# Designing a minibinder against a bacterial transposase DDE domain-containing protein

Target sequence: MDDPLHLVDGFPVPVCVITRARRCVRFSAVSDYGHCAAKDITYYGLHGHLLVSSSGVITRLTLSAANIDERQALWELTERLAGRLIGDKGYLSAALRADLAEVHVELQTPYRSNMIDTRDPAFGAHLQRTRRLIETVIGQLTERFHIQTVRARDLWHLTARMARKVLAHTLAIWINRSLGRPDLQFEGLITVG

Starting minibinder: DEYEERKRKLLEWFEENPELKEQAKEAIRTFFGIEDKEEAEEEFEEVVEDFLENFFGPDRRRR

Backbone model:
């Protein structure tokens, strides 16, 4: 059963070392150069896009070339989606918000620091708290599940292996719930009787 | 060894919790576009192995 609240964010998926990108032919038809603003680095490969429920469960995953604008990638990710969609300021676009509203998706983002925000302060706090959730999920995927360093011979196998890591993350949540543990507390999970 | 024992215990746990196993198999069918239930069962074991690798990693337990 789908939540009316969804979170979206992305992460880089490098497919080879940047200095060897010209020789990296395995994924060349689907890859390009991208920039990771968080680390201020350039990479070559793909960009992963996640949709996460308000409880932290990953509900959708898609891949695009690293140069594809995150706002453009949203259309595949939001197919047949309804409700509120929270993204970071990289998704801020009045045109995109209007287009998504026509298909029953209410896009919500923080404003940039140079903009006046007249919205209820409780709404801003809600945005911040909710965005921390997807940041935690992505951190777990990268640090515990190693989703950024998956090796595969082609895009289909890469996507399948990344999907397995997403499902393993969901499995950990379900085990926690069955044991009465916090959903996203993975430390010590296997040792609990 | 310890990895194989943990795998066995986790699989036994899922047999004791069949509703969770069915939820996982349904999620597998949705994410992979698999309609065949036998194929989804095979993929379920692969998901369990990935789960164990990510929490206990062969490098941590074998090296």

Every structure and binding effect described here comes from computation, and none has been measured.

## 1. Candidate A27V/I28F

Briefly: what does A27V/I28F do to predicted binding?

Result: Impairs it. Both substitutions enlarge hydrophobic side chains in the binder's second helix. Neither this candidate nor the starting sequence can be placed reliably on the target, so contacts cannot explain the drop. The starting sequence remains the working design.

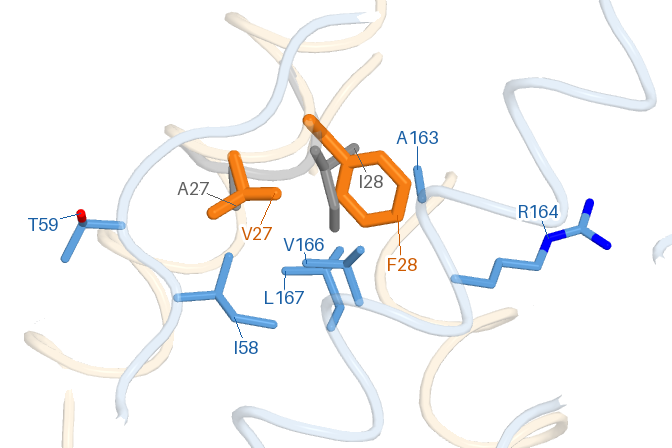
A27V/I28F near target Ile58, Val166 and Leu167, with the old binder overlaid on the new pose; in close-ups, old side chains are gray, new ones orange and target residues blue. Here and below, any dashes link polar atoms that lie close in one sampled model; a bond that most other predictions lack is treated as absent in the text.

## 2. Candidate A27R

Is any binding benefit expected from A27R?

Result: Yes, a predicted benefit. The binder now takes up a credible pose, in which its Arg27 hydrogen-bonds to the backbone of target Ile58 and rests against target Leu167. Arginine pairs a long hydrocarbon stem with a hydrogen-bonding tip, so it probably suits a spot offering both a greasy side chain and an exposed backbone. A27R enters the working design.

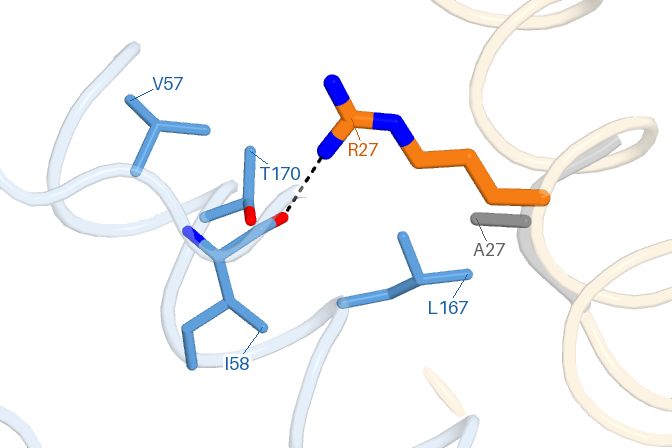
A27R beside target Ile58 and Leu167, with the old binder overlaid on the new pose.

## 3. Candidate R27M/E46D

Does modelled binding get worse or better with R27M/E46D?

Result: Much worse, most likely. The pose is no longer dependable. Methionine cannot donate the hydrogen bond that binder Arg27 makes to target Ile58, and aspartate has less reach than Glu46, which lies against target Arg164 from the binder's third helix. Either loss could be responsible, and the working design keeps both residues.

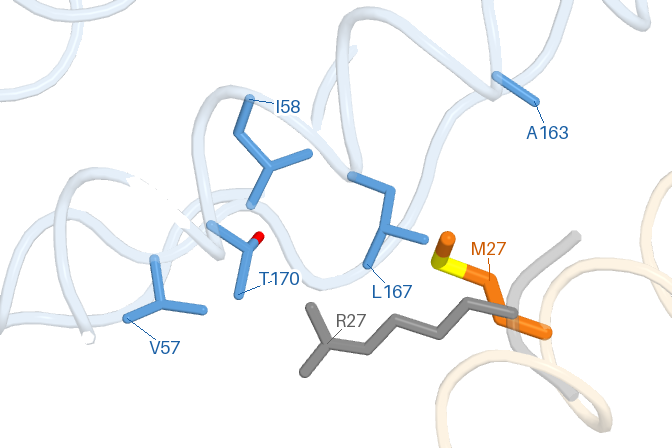
R27M near target Ile58, Leu167 and Thr170.

## 4. Candidate R6N/L20I

What's the predicted binding verdict on R6N/L20I?

Result: Favorable: stronger binding. Position 6, in the binder's first helix, only grazes the target's tail around Ile190 and Val192 with either side chain. Position 20, in the second helix, meets target Trp174 both before and after.

The clearer changes lie elsewhere. Binder Arg27 gains contact with Trp174 as binder Trp13 loses it, and binder Phe31 and Phe32 settle against target Leu167. A subtle reseating may explain the gain, though neither substitution can be credited alone. Both are carried forward.

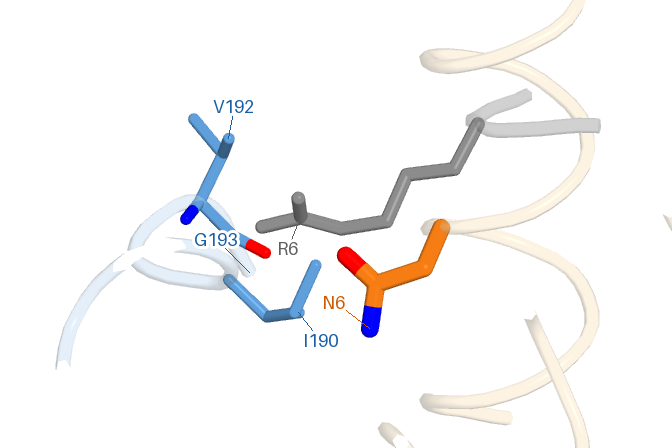
R6N beside target Ile190, Val192 and Gly193.

## 5. Candidate E43T/R63N

In brief, how does E43T/R63N affect computed binding?

Result: It impairs it. Threonine gives up the salt bridge between binder Glu43 and target Arg164, although binder Glu46 forms one instead. Binder Asp50 also stops packing against target Lys165, while binder Trp13 gains contacts with target Trp174 and Ser178. Position 63, at the binder's end, only brushes the target in either form. These mixed changes point to no single cause, and the candidate is set aside.

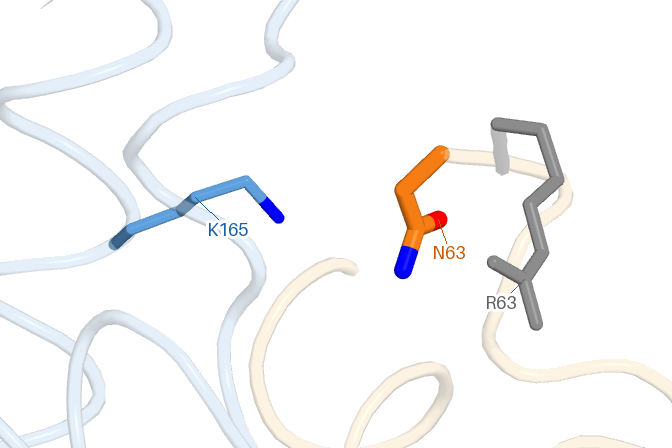
R63N near target Lys165, with the old binder overlaid on the new pose.

## 6. Candidate Q23R/A24I

Any predicted binding benefit from Q23R/A24I?

Result: Yes, a benefit. In the binder's second helix, Ala24 touches target Trp174, whereas the larger Ile24 reaches Leu171 as well. Arg23 keeps glutamine's contact with Trp174 but brings a positive charge near target Arg177, and binder Phe31 loses contact with target Ala163. Fuller hydrophobic packing plausibly outweighs these costs, though the substitutions are not separated. Both join the working design.

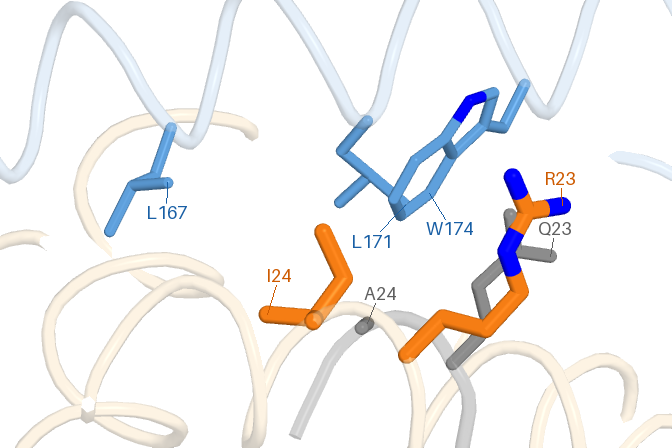
Q23R/A24I beside target Leu167, Leu171 and Trp174.

## 7. Candidate L10E

Is binding predicted to get worse or better with L10E?

Result: Far worse, most likely. Leu10, in the binder's first helix, only skims target Ile175, and glutamate likewise skims Ile175 and Ile190. The second helix even gains some packing, so the contacts do not account for so large a drop. A charge may be costly in these hydrophobic surroundings, or leucine may help hold the binder's helices together. Leu10 stays.

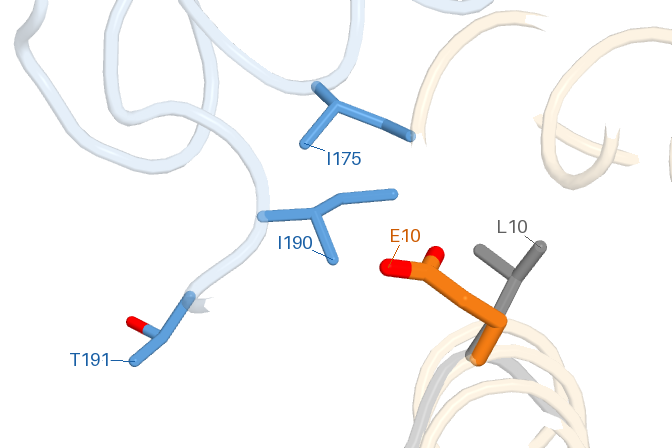
L10E near target Ile175 and Ile190.

## 8. Candidate N54R/F56L

What's the computed binding verdict on N54R/F56L?

Result: Unfavorable: weaker binding. Late in the binder's third helix, Arg54 retains asparagine's packing on target Arg144 and Phe145 and adds hydrogen bonds to Arg144 and His146. However, it also sits near the positive target Lys165, against which binder Asp50 no longer packs. Leu56 only grazes target Ile190, where phenylalanine makes firm contact. Repulsion, lost packing or both may outweigh the new bonds, and neither substitution is kept.

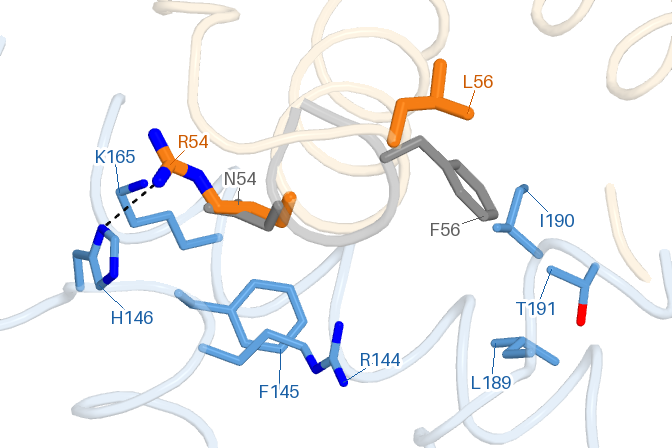
N54R/F56L among target Arg144, Phe145, His146, Lys165 and Ile190.

## 9. Candidate F31V/E46Q

Briefly: F31V/E46Q and predicted binding?

Result: The pair impairs it. Binder Phe31 spreads across target Thr59, Arg60, Val166 and Leu167, while the small valine makes only glancing contact with Ala163 and Leu167. Binder Gln46 still lies against target Arg164 but lacks a complementary charge. An underfilled patch and weaker attraction are both plausible causes. The working design is unchanged.

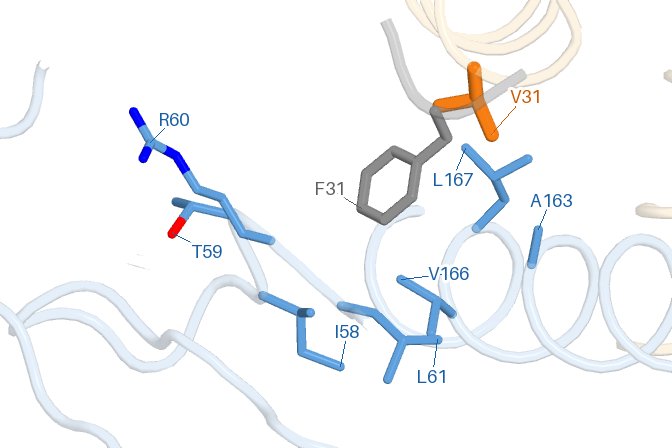
F31V beside target Thr59, Arg60, Val166 and Leu167.

## 10. Candidate T30R

Does T30R bring any modelled binding benefit?

Result: No real benefit, no real harm. Neither threonine nor arginine at this position in the binder's second helix makes a lasting contact with the target, which probably explains the indifference. Thr30 is retained.

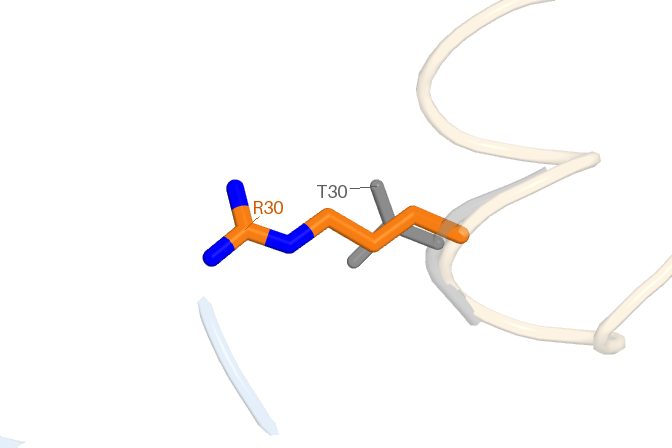
T30R, with no target residue close enough to be drawn.

## 11. Candidate D50E/N54T

Can you tell me whether predicted binding gets worse or better with D50E/N54T?

Result: Better, most likely. Binder Glu50 preserves aspartate's salt bridge and packing with target Lys165, and its longer side chain also reaches Arg164 and Ala168. Binder Thr54 lies against target Arg144 and Phe145, as asparagine does. Elsewhere, binder Arg27 regains target Leu167 and binder Val47 loses target Ala168. The acid's added reach is an appealing explanation, but threonine may contribute too. Both substitutions are adopted.

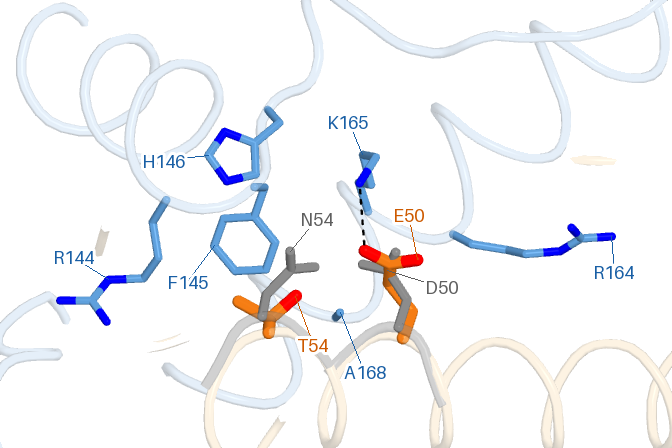
D50E/N54T beside target Arg144, Phe145, Arg164, Lys165 and Ala168.

## 12. Candidate V47W/F51L

What's the modelled binding verdict on V47W/F51L?

Result: Strongly unfavorable: much weaker binding. No trustworthy pose remains. In the working design, binder Val47 fits against target Arg164 and Leu167, and binder Phe51 covers target Leu171, Ala172, Ile175 and Leu189. Tryptophan may crowd the first site, and leucine may underfill the second. The candidate is dropped.

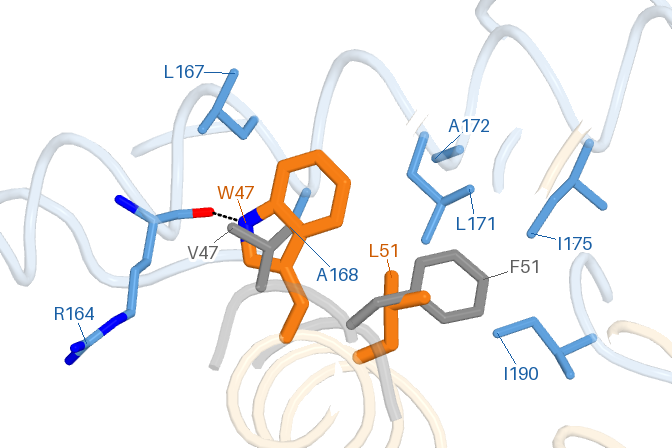
V47W/F51L among target Arg164, Leu167, Leu171, Ala172 and Ile175.

## 13. Candidate K9V/E43I

In short, what does K9V/E43I do to computed binding?

Result: Essentially no effect. Binder position 9 stays at the fringe of the target's tail. Binder Ile43 cannot form a salt bridge with target Arg164, but binder Glu46 again steps in, perhaps compensating. Binder Arg27 and Glu50 each lose some packing without an evident penalty. This suggests that Glu43 is replaceable, and that its loss may not explain the E43T/R63N result. The working design stays as it is.

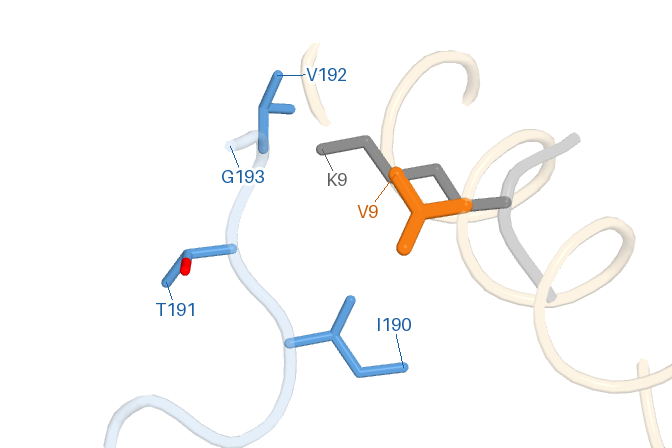
K9V near target Ile190, Val192 and Gly193.

## 14. Candidate F14Y/R63A

Any computed binding benefit from F14Y/R63A?

Result: None. It's a predicted liability. Tyr14, in the binder's first helix, meets target Leu171 just as phenylalanine does. Binder Arg63 has no stable partner, and alanine only brushes target Glu187. The contacts leave the decline unexplained, although tyrosine's hydroxyl may be unwelcome in a hydrophobic spot. Neither substitution is kept.

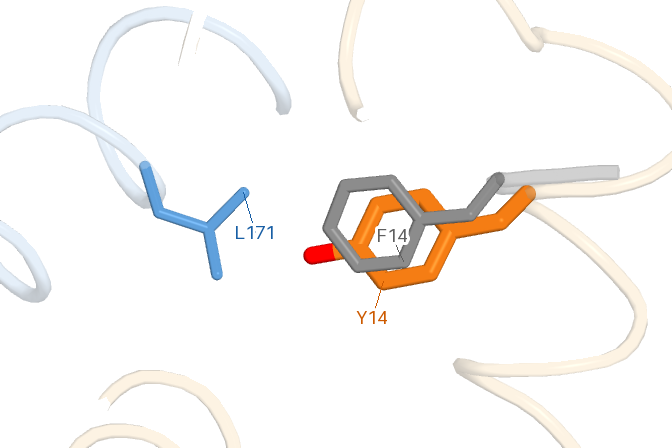
F14Y beside target Leu171.

## 15. Candidate F31M/F51V

Is binding expected to get worse or better with F31M/F51V?

Result: Worse, most likely. Binder Met31 holds on to target Ala163, Val166 and Leu167 but misses Thr59. Binder Val51 touches target Ala168 and Leu171, giving up Ala172, Ile175 and Leu189. Neighboring contacts shift too, with binder Val47 and Glu50 no longer packing against target Arg164. Both smaller side chains probably cover the surface less well than phenylalanine, and the candidate is not adopted.

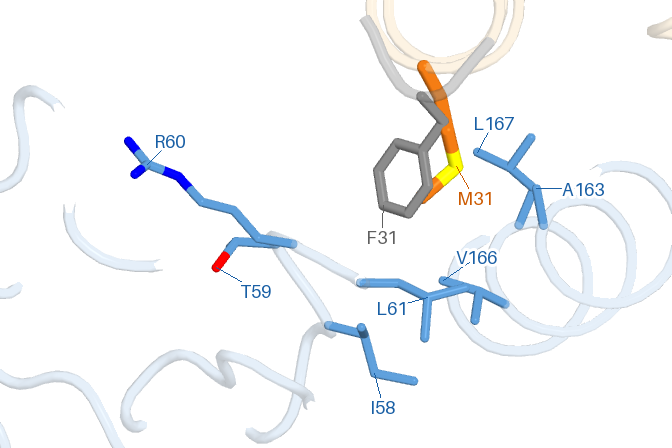
F31M beside target Thr59, Ala163, Val166 and Leu167.

## What does this target want from a binder?

The best design overall carries R6N/L20I/Q23R/A24I/A27R/D50E/N54T. It has a confidently modelled interface and is predicted to bind far better than the starting sequence.

Final sequence: DEYEENKRKLLEWFEENPEIKERIKERIRTFFGIEDKEEAEEEFEEVVEEFLETFFGPDRRRR

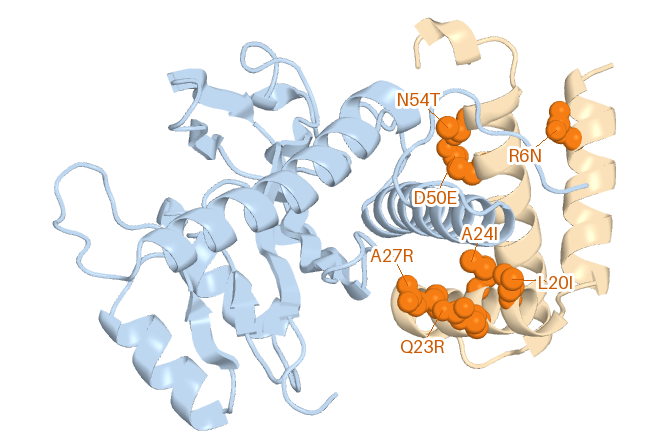
The final complex, with the target pale blue, the binder pale orange and side chains that differ from the start shown as orange spheres.

The predictions favor broad hydrophobic coverage of the target helix running from Ala160 to Ser178. Binder Phe31 and Phe32 cover its early part, with the compact Val47 against Leu167. Binder Trp13, Phe14, Ile24 and Phe51 gather around target Leu171, and binder Phe55 and Phe56 extend the coverage to target Phe145, Leu189 and Ile190.

Among polar contacts, they favor arginine at binder position 27, which bonds to the target's Ile58 backbone and is the only substitution to improve predicted binding when tried alone. They also favor glutamates at binder positions 46 and 50, facing target Arg164 and Lys165, and a small neutral residue at binder position 54. Binder positions 9, 30 and 43 appear more tolerant.

The clearest thing to avoid is an acid in place of binder Leu10. On the evidence of paired substitutions, the predictions also disfavor shrinking binder Phe31, Phe51 or Phe56, putting a bulky ring at position 47, or placing a positive charge near target Lys165.